Fitting a helical minibinder to an SRPBCC domain protein

How can a small helical protein grip a surface that is partly oily and partly charged? The site on this SRPBCC domain-containing protein from Actinomycetospora mixes aromatic rings and methionine with aspartates, glutamines and arginine. A binder must cover the nonpolar groups while leaving the polar ones a partner or access to water.

The target sequence is MGETSTAAVETTNYENEVRFAASPEAVYDALSTTTGVSGWWMPASGSGAEGGELRLSFPPGPGVMRVEVAEPSSRVVWSVLTCDFMPDWVGTRIHFALRAAEDEGTVLDFRHEGLTRRLDCFDQCRQGWDFYLASLHDHVDSGVGRPGNRHER

The 71-residue binder starts as LSPNMSAEEIIEEIFDIMDEIAKEEGERQLKEAEENGEDKDEVEQPYVDLSFKLFQVKKQLKRLVRELEAQ

Backbone model:
Amino acid sequence: MGETSTAAVETTNYENEVRFAASPEAVYDALSTTTGVSGWWMPASGSGAEGGELRLSFPPGPGVMRVEVAEPSSRVVWSVLTCDFMPDWVGTRIHFALRAAEDEGTVLDFRHEGLTRRLDCFDQCRQGWDFYLASLHDHVDSGVGRPGNRHER
Amino acid sequence: LSPNMSAEEIIEEIFDIMDEIAKEEGERQLKEAEENGEDKDEVEQPYVDLSFKLFQVKKQLKRLVRELEAQ
């Protein structure tokens, strides 16, 4: 006799919306290259291209994403293969969906599929994504993001 | 810490204390940054990252303790 409304709340994925003055191409480049990702999130190596593996450096250990989708100016999707800095992320998917805004800018619809209130890390992860999606905005629109790289271990 | 606390309760208490210390230091640093005209985002970032790391280390340590106690 479980109630579905409680389960629905706990299965709602983290989502966010970020608005850029820059074009969808500029936002896509920040998501699809290791140089781009290193500019807003954390040191990245490997490949941000579709089918590639994006390796992320953040204490206490690295993460590896498979780039499942990299559609120019439109979509990037990562699946989390390993994630020593947050093991609960393994098997989740991170979705970046881009669309042109009316003012020739871009709207990013962000969704972390599997990051829900069922995970006890949700609040910390939400705070982190809120900060780093703002860093992505600043990286793309001003050229200066705030990646987490002080802990080069 | 009480001598009657379980290992998990001790871990939780220790990390609650560390979270409180980090929060108080972050708030002090943000106030000083405002008074000195410094960039608040730059000051905030270490504490956002620290909160994330402390949570993860706490979770890993609690998991280890549960595994040892189950043997």

Every structure and binding outcome here is computed, and none comes from an experiment. The binder meets the target mainly through its second helix. Each variant is built on, and compared with, the best design so far, called the parent sequence.

Is predicted binding preserved in the D41A variant? Preserved and improved. On the binder's second helix, D41 rests against target R146 but lies near the like charge of target D138. Alanine keeps the R146 contact and adds target F131, while binder E42 gains a salt bridge to R146. Relief of charge repulsion is a plausible cause, and D41A enters the parent sequence.

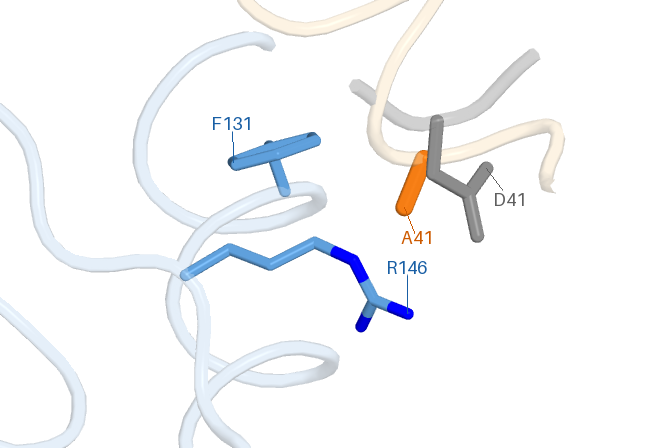
D41A is shown with target F131 and R146, the old side chain in gray, the new in orange and target residues in blue. Only one of the repeated predictions is pictured each time, with dashes for its possible hydrogen bonds; a bond that most other predictions lack is treated as absent in the text.

Compared with the parent sequence, does F52N improve predicted binding? No, it declines sharply. Binder F52, on the same helix, nestles among target F58, F85, M86 and Q124. With asparagine, the binder cannot be placed reliably at all. A small polar amide is probably a poor replacement for a ring in such oily surroundings.

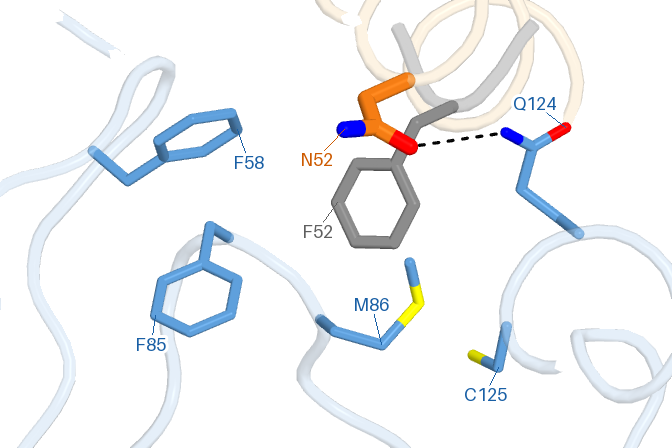
F52N is shown with target F58, F85, M86, Q124 and C125.

If only gains in predicted binding count, does P46A with F55M qualify? It does, by a wide margin. Binder position 46 has no lasting target contact either way, though alanine suits a helix better than proline. At binder position 55, methionine keeps phenylalanine's contacts with target M86, C121 and Q124 but leaves D120.

Binder Q56 gains a hydrogen bond to the backbone of target P59, and binder K59 now leans on M86, although the A41 contact with F131 and the E42 salt bridge disappear. A more regular helix or a more pliable side chain could be responsible. Both substitutions are carried forward, with the credit unresolved.

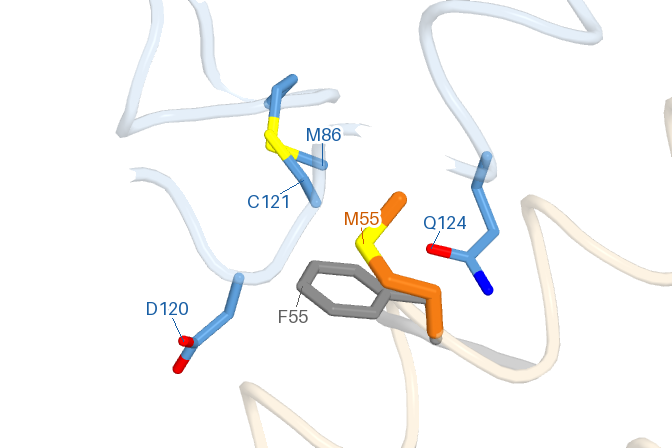
F55M is shown with target M86, D120, C121 and Q124.

Does modelled binding hold up with D19Q? It holds and improves. Binder position 19, on the first helix, only grazes target Q124 before and after, while binder Y47 gains a hydrogen bond to target Q127. The benefit may be indirect, since the local contact hardly changes. The parent sequence takes on D19Q.

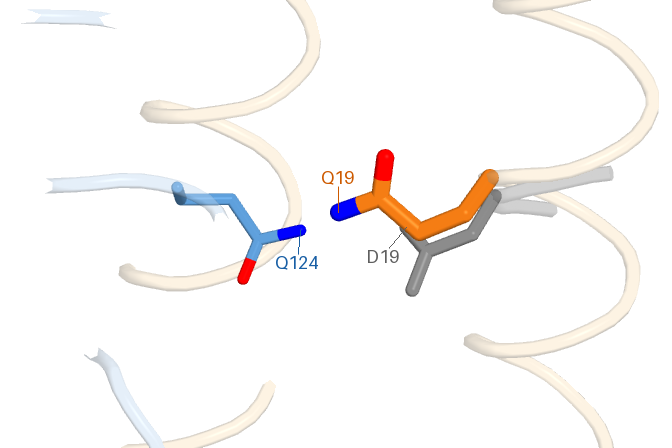
D19Q is shown with target Q124.

Is K59R predicted to bind better than the parent sequence? No, binding falls. Binder K59 lies against target M86 and forms salt bridges with target D88 and D120, and arginine does the same. Farther along the helix, binder Q45, V48 and S51 lose contacts with target R146, F131 and Q127, respectively. The broader guanidinium group may seat the helix differently, so lysine stays.

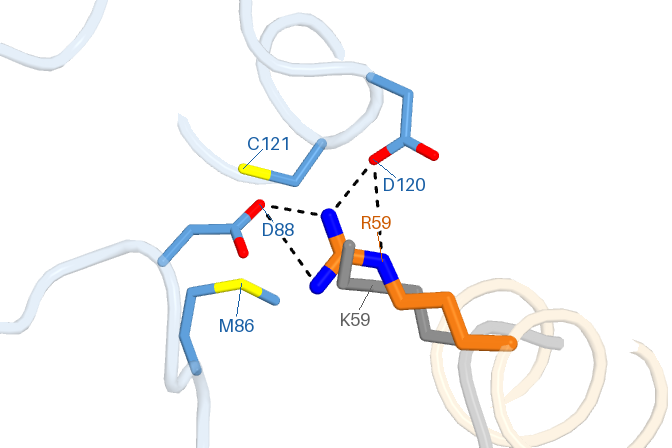
K59R is shown with target M86, D88, D120 and C121.

On a budget limited to predicted improvements, does E42D make the cut? It doesn't; binding is flat. Binder E42 only brushes target R146, whereas the shorter aspartate forms a salt bridge with it. That pairing may repay little more than the cost of displacing water, and the parent sequence is unchanged.

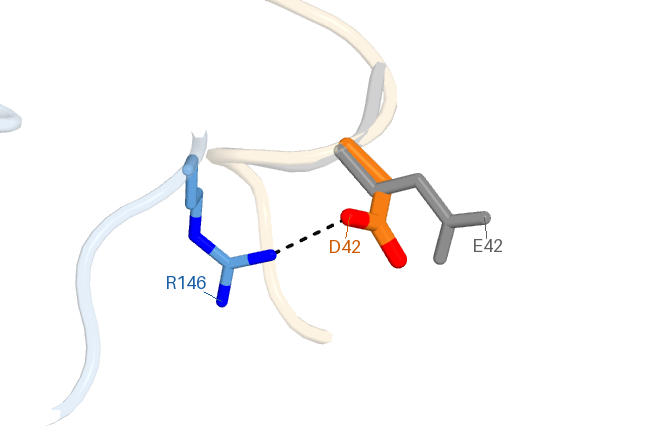
E42D is shown with target R146.

Is predicted binding preserved when M18L accompanies K59R? No, it is reduced. Binder position 18, on the first helix, has no persistent target contact with either side chain. R59 retains target M86, D88 and D120, but binder S51 loses its hydrogen bond to Q127 and binder F52 leaves target F58. K59R alone already scores a loss, so M18L cannot be blamed separately. Neither is kept.

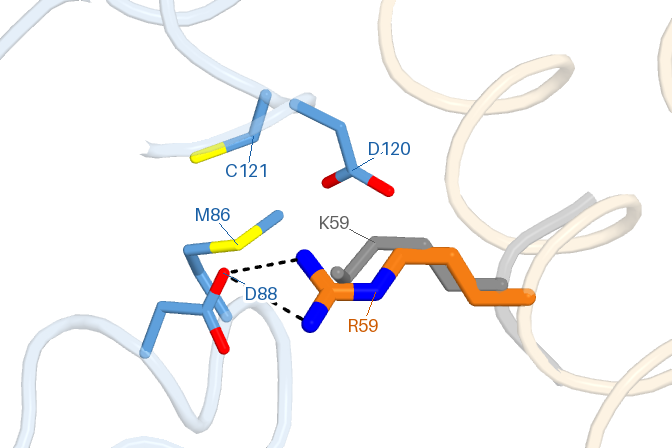
K59R, from the variant with M18L, is shown with target M86, D88, D120 and C121.

Set against the parent sequence, does M55L improve computed binding? No, the two are on a par. Leucine at binder position 55 meets target M86, C121 and Q124 just as methionine does, though binder F52 loses touch with Q124. Either aliphatic side chain appears to serve, and methionine remains.

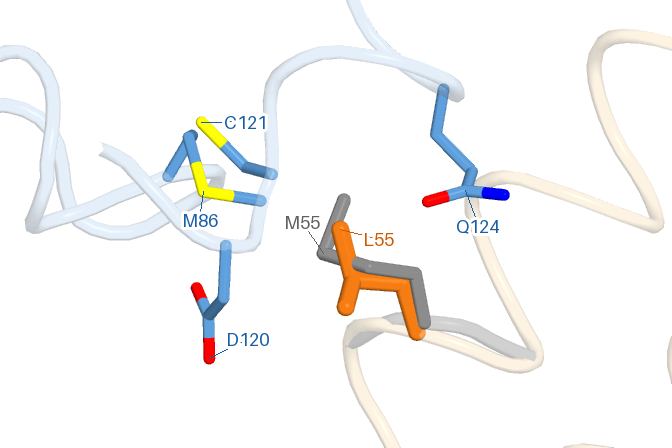
M55L is shown with target M86, D120, C121 and Q124.

Does K53D earn a place by raising predicted binding? It doesn't; binding goes down. Binder K53 has no regular partner on the target, while aspartate forms a salt bridge with target R150. Binder D49 also meets R150, and S51 bonds to target Q124. However, D49 loses its hydrogen bond to target Y132, Q45 its packing against R146, and F52 its contact with Q124. The new attraction may draw the helix away from a better fit.

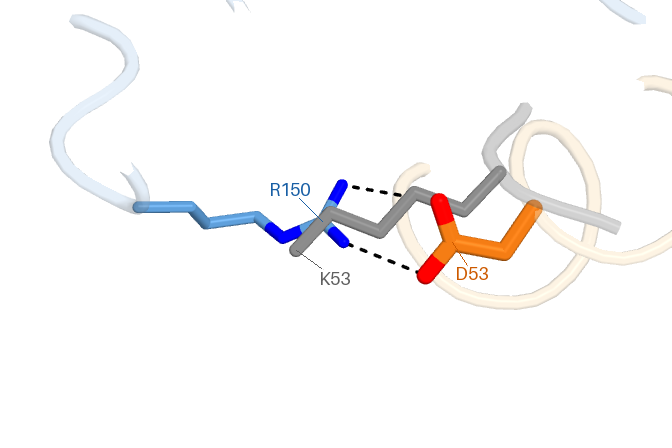
K53D is shown with target R150.

Does modelled binding stay intact with S6T and K59R together? No, it drops. Binder position 6 sits in a loop and holds no target contact before or after. R59 keeps the salt bridges to target D88 and D120 but leaves M86, while binder Q45, V48 and D49 lose contacts with R146, F131 and Y132, respectively. This resembles K59R alone and says little about S6T. Both are discarded.

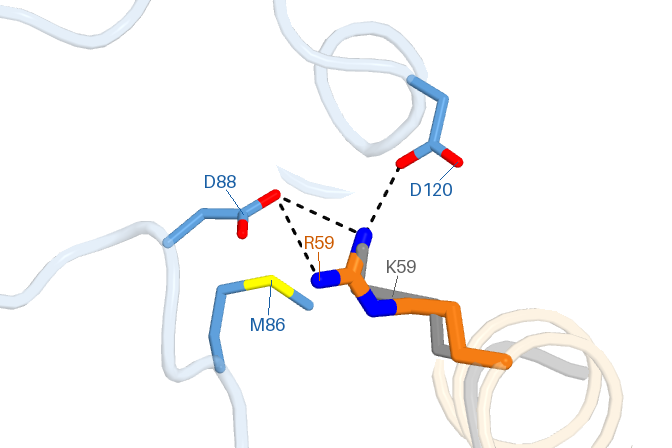
K59R, from the variant with S6T, is shown with target M86, D88 and D120.

Is Q19S expected to outdo the parent sequence? No, binding declines. Serine on the binder's first helix gives up glutamine's faint contact with target Q124, and binder K59 comes away from M86. Glutamine fares better than both aspartate and serine, perhaps through its length or its preference for helices, but the contacts do not settle why.

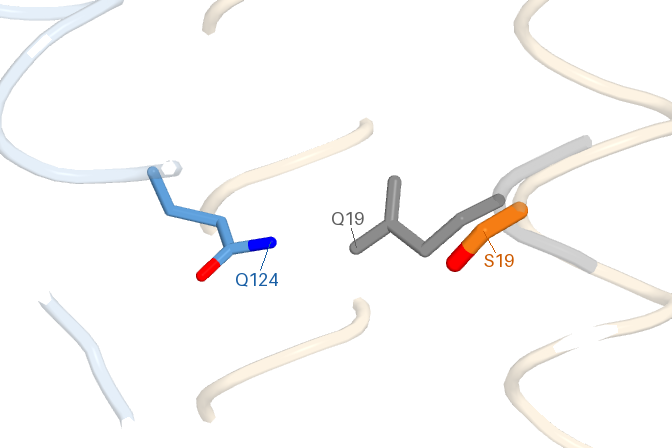
Q19S is shown with target Q124.

With room only for predicted gains, does F52Y with K62V qualify? It doesn't; binding falls steeply. Tyrosine at binder position 52 still contacts target F58 and M86, but trades packing against F85 and Q124 for a hydrogen bond to the F85 backbone. Valine at binder position 62 loses lysine's glancing contact with target D120. Binder S51 gains a bond to Q124, and K59 leaves M86. The hydroxyl may fit poorly in this oily patch, but K62V could also contribute.

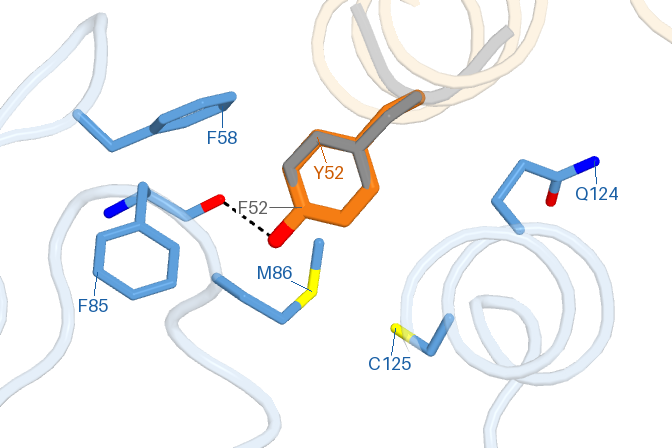
F52Y, from the variant with K62V, is shown with target F58, F85, M86, Q124 and C125.

Is predicted binding preserved in the D49M variant? Yes, essentially. Binder D49 hydrogen-bonds to target Y132, whereas methionine lies against target F58. Binder S51 gains a hydrogen bond to Q124, and F52 loses F85. Nonpolar contact seems to offset the missing polar one, and with no gain, aspartate stays.

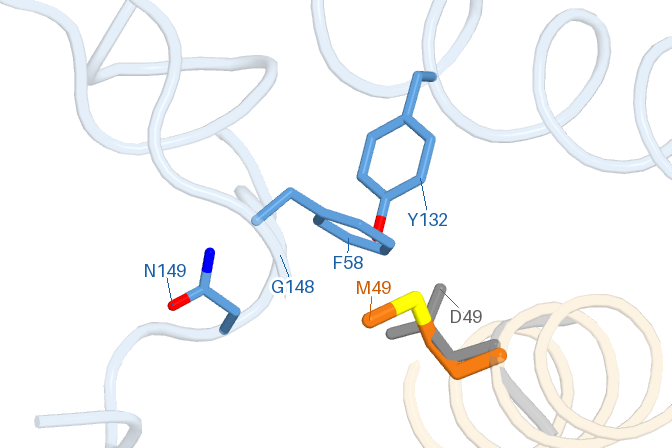
D49M is shown with target F58, Y132, G148 and N149.

Relative to the parent sequence, does Q45V improve modelled binding? No, it is far weaker. Binder Q45 rests against target F131 and R146 while hydrogen-bonding to Y132 and the backbone of R146 and P147. Valine keeps the packing, but its side chain cannot make those bonds. Binder D49 also loses Y132, and binder E44 replaces D39 in a salt bridge with R146. Although binder E12 moves away from the like charge of target D120, the missing amide probably outweighs that relief.

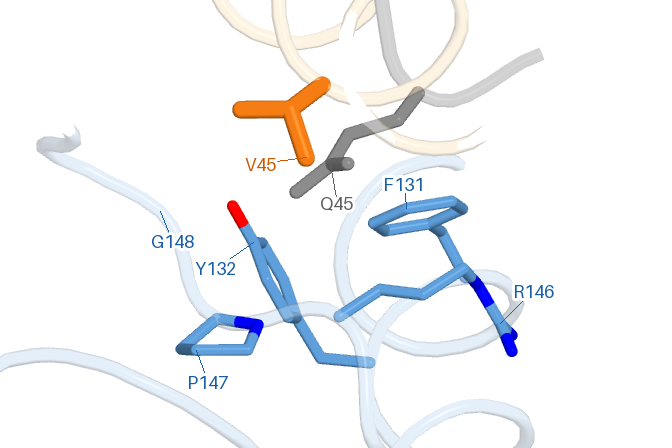
Q45V is shown with target F131, Y132, R146, P147 and G148.

Would E44I with F52I pass if predicted binding had to rise? It wouldn't; binding drops heavily. Isoleucine at binder position 44 touches target F131, as glutamate does. At binder position 52 it keeps target F85 and Q124 but misses F58 and M86. Binder Q56 gains packing against F85, while Q45, V48 and D49 lose contacts with R146, F131 and Y132, respectively. Isoleucine may cover the patch less well than a flat ring, though neither substitution is tested alone.

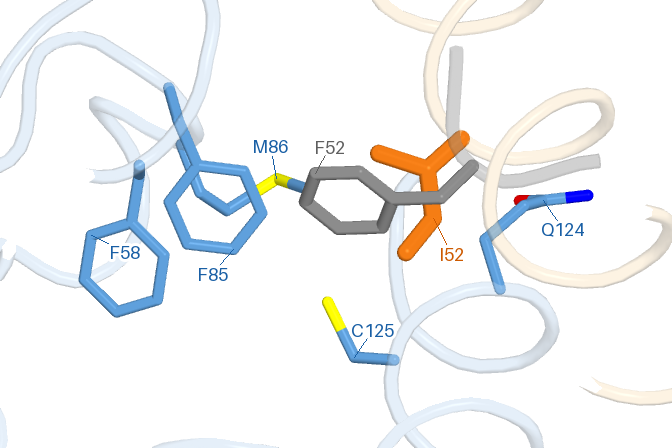
F52I, from the variant with E44I, is shown with target F58, F85, M86, Q124 and C125.

Is computed binding maintained with E44F? No, it is greatly reduced. Binder E44 contacts target F131, while phenylalanine also reaches Q127 and G128, and the binder shifts position. Binder Q45 loses F131, binder D39 switches its salt bridge from target R146 to R150, and E12 moves away from D120. The ring appears to win its extra contact by displacing the helix.

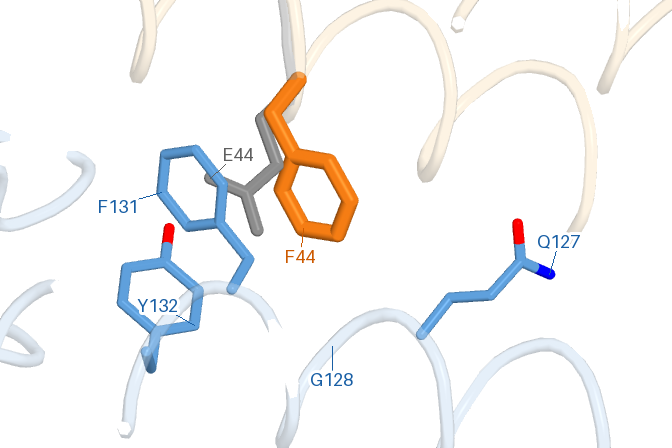
E44F is shown with target Q127, G128, F131 and Y132, with the old binder laid onto the new pose.

The best design overall carries D19Q, D41A, P46A and F55M. Its interface is modelled with confidence, and its predicted binding is far better than the starting design's.

Its sequence is LSPNMSAEEIIEEIFDIMQEIAKEEGERQLKEAEENGEDKAEVEQAYVDLSFKLMQVKKQLKRLVRELEAQ

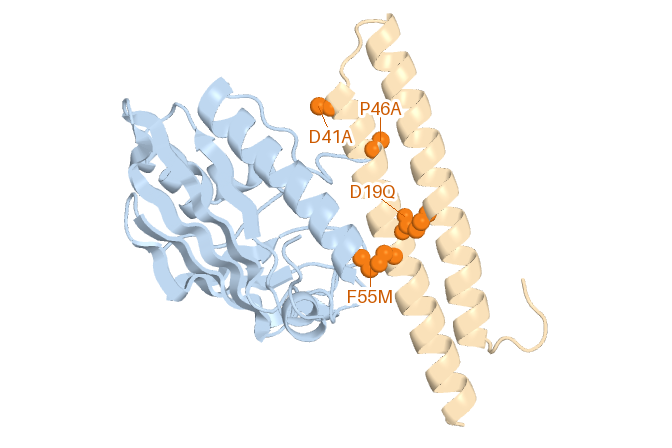
The final complex shows the target in pale blue, the binder in pale orange and the side chains that differ from the start as orange spheres.

What does this target want from a binder? The predictions favor a helix anchored by phenylalanine at position 52, against target F58, F85 and M86, and by glutamine at 45, whose amide reaches target Y132 and the backbone of R146 and P147. They favor lysine at 59 beside target D88 and D120, and accept methionine or leucine at 55. Binder V48 covers target F131, while Y47, S51 and Q56 supply supporting hydrogen bonds. Alanine is preferred to aspartate at 41, glutamine does best of those tried at 19, and 49 accepts aspartate or methionine. Alanine at 46 has support only together with M55.

The predictions argue against a small polar residue at 52, losing the amide at 45, arginine at 59 and a bulky ring at 44. New salt bridges from binder position 42 or 53 bring no predicted gain, so an added contact should be judged by what happens to the rest of the interface.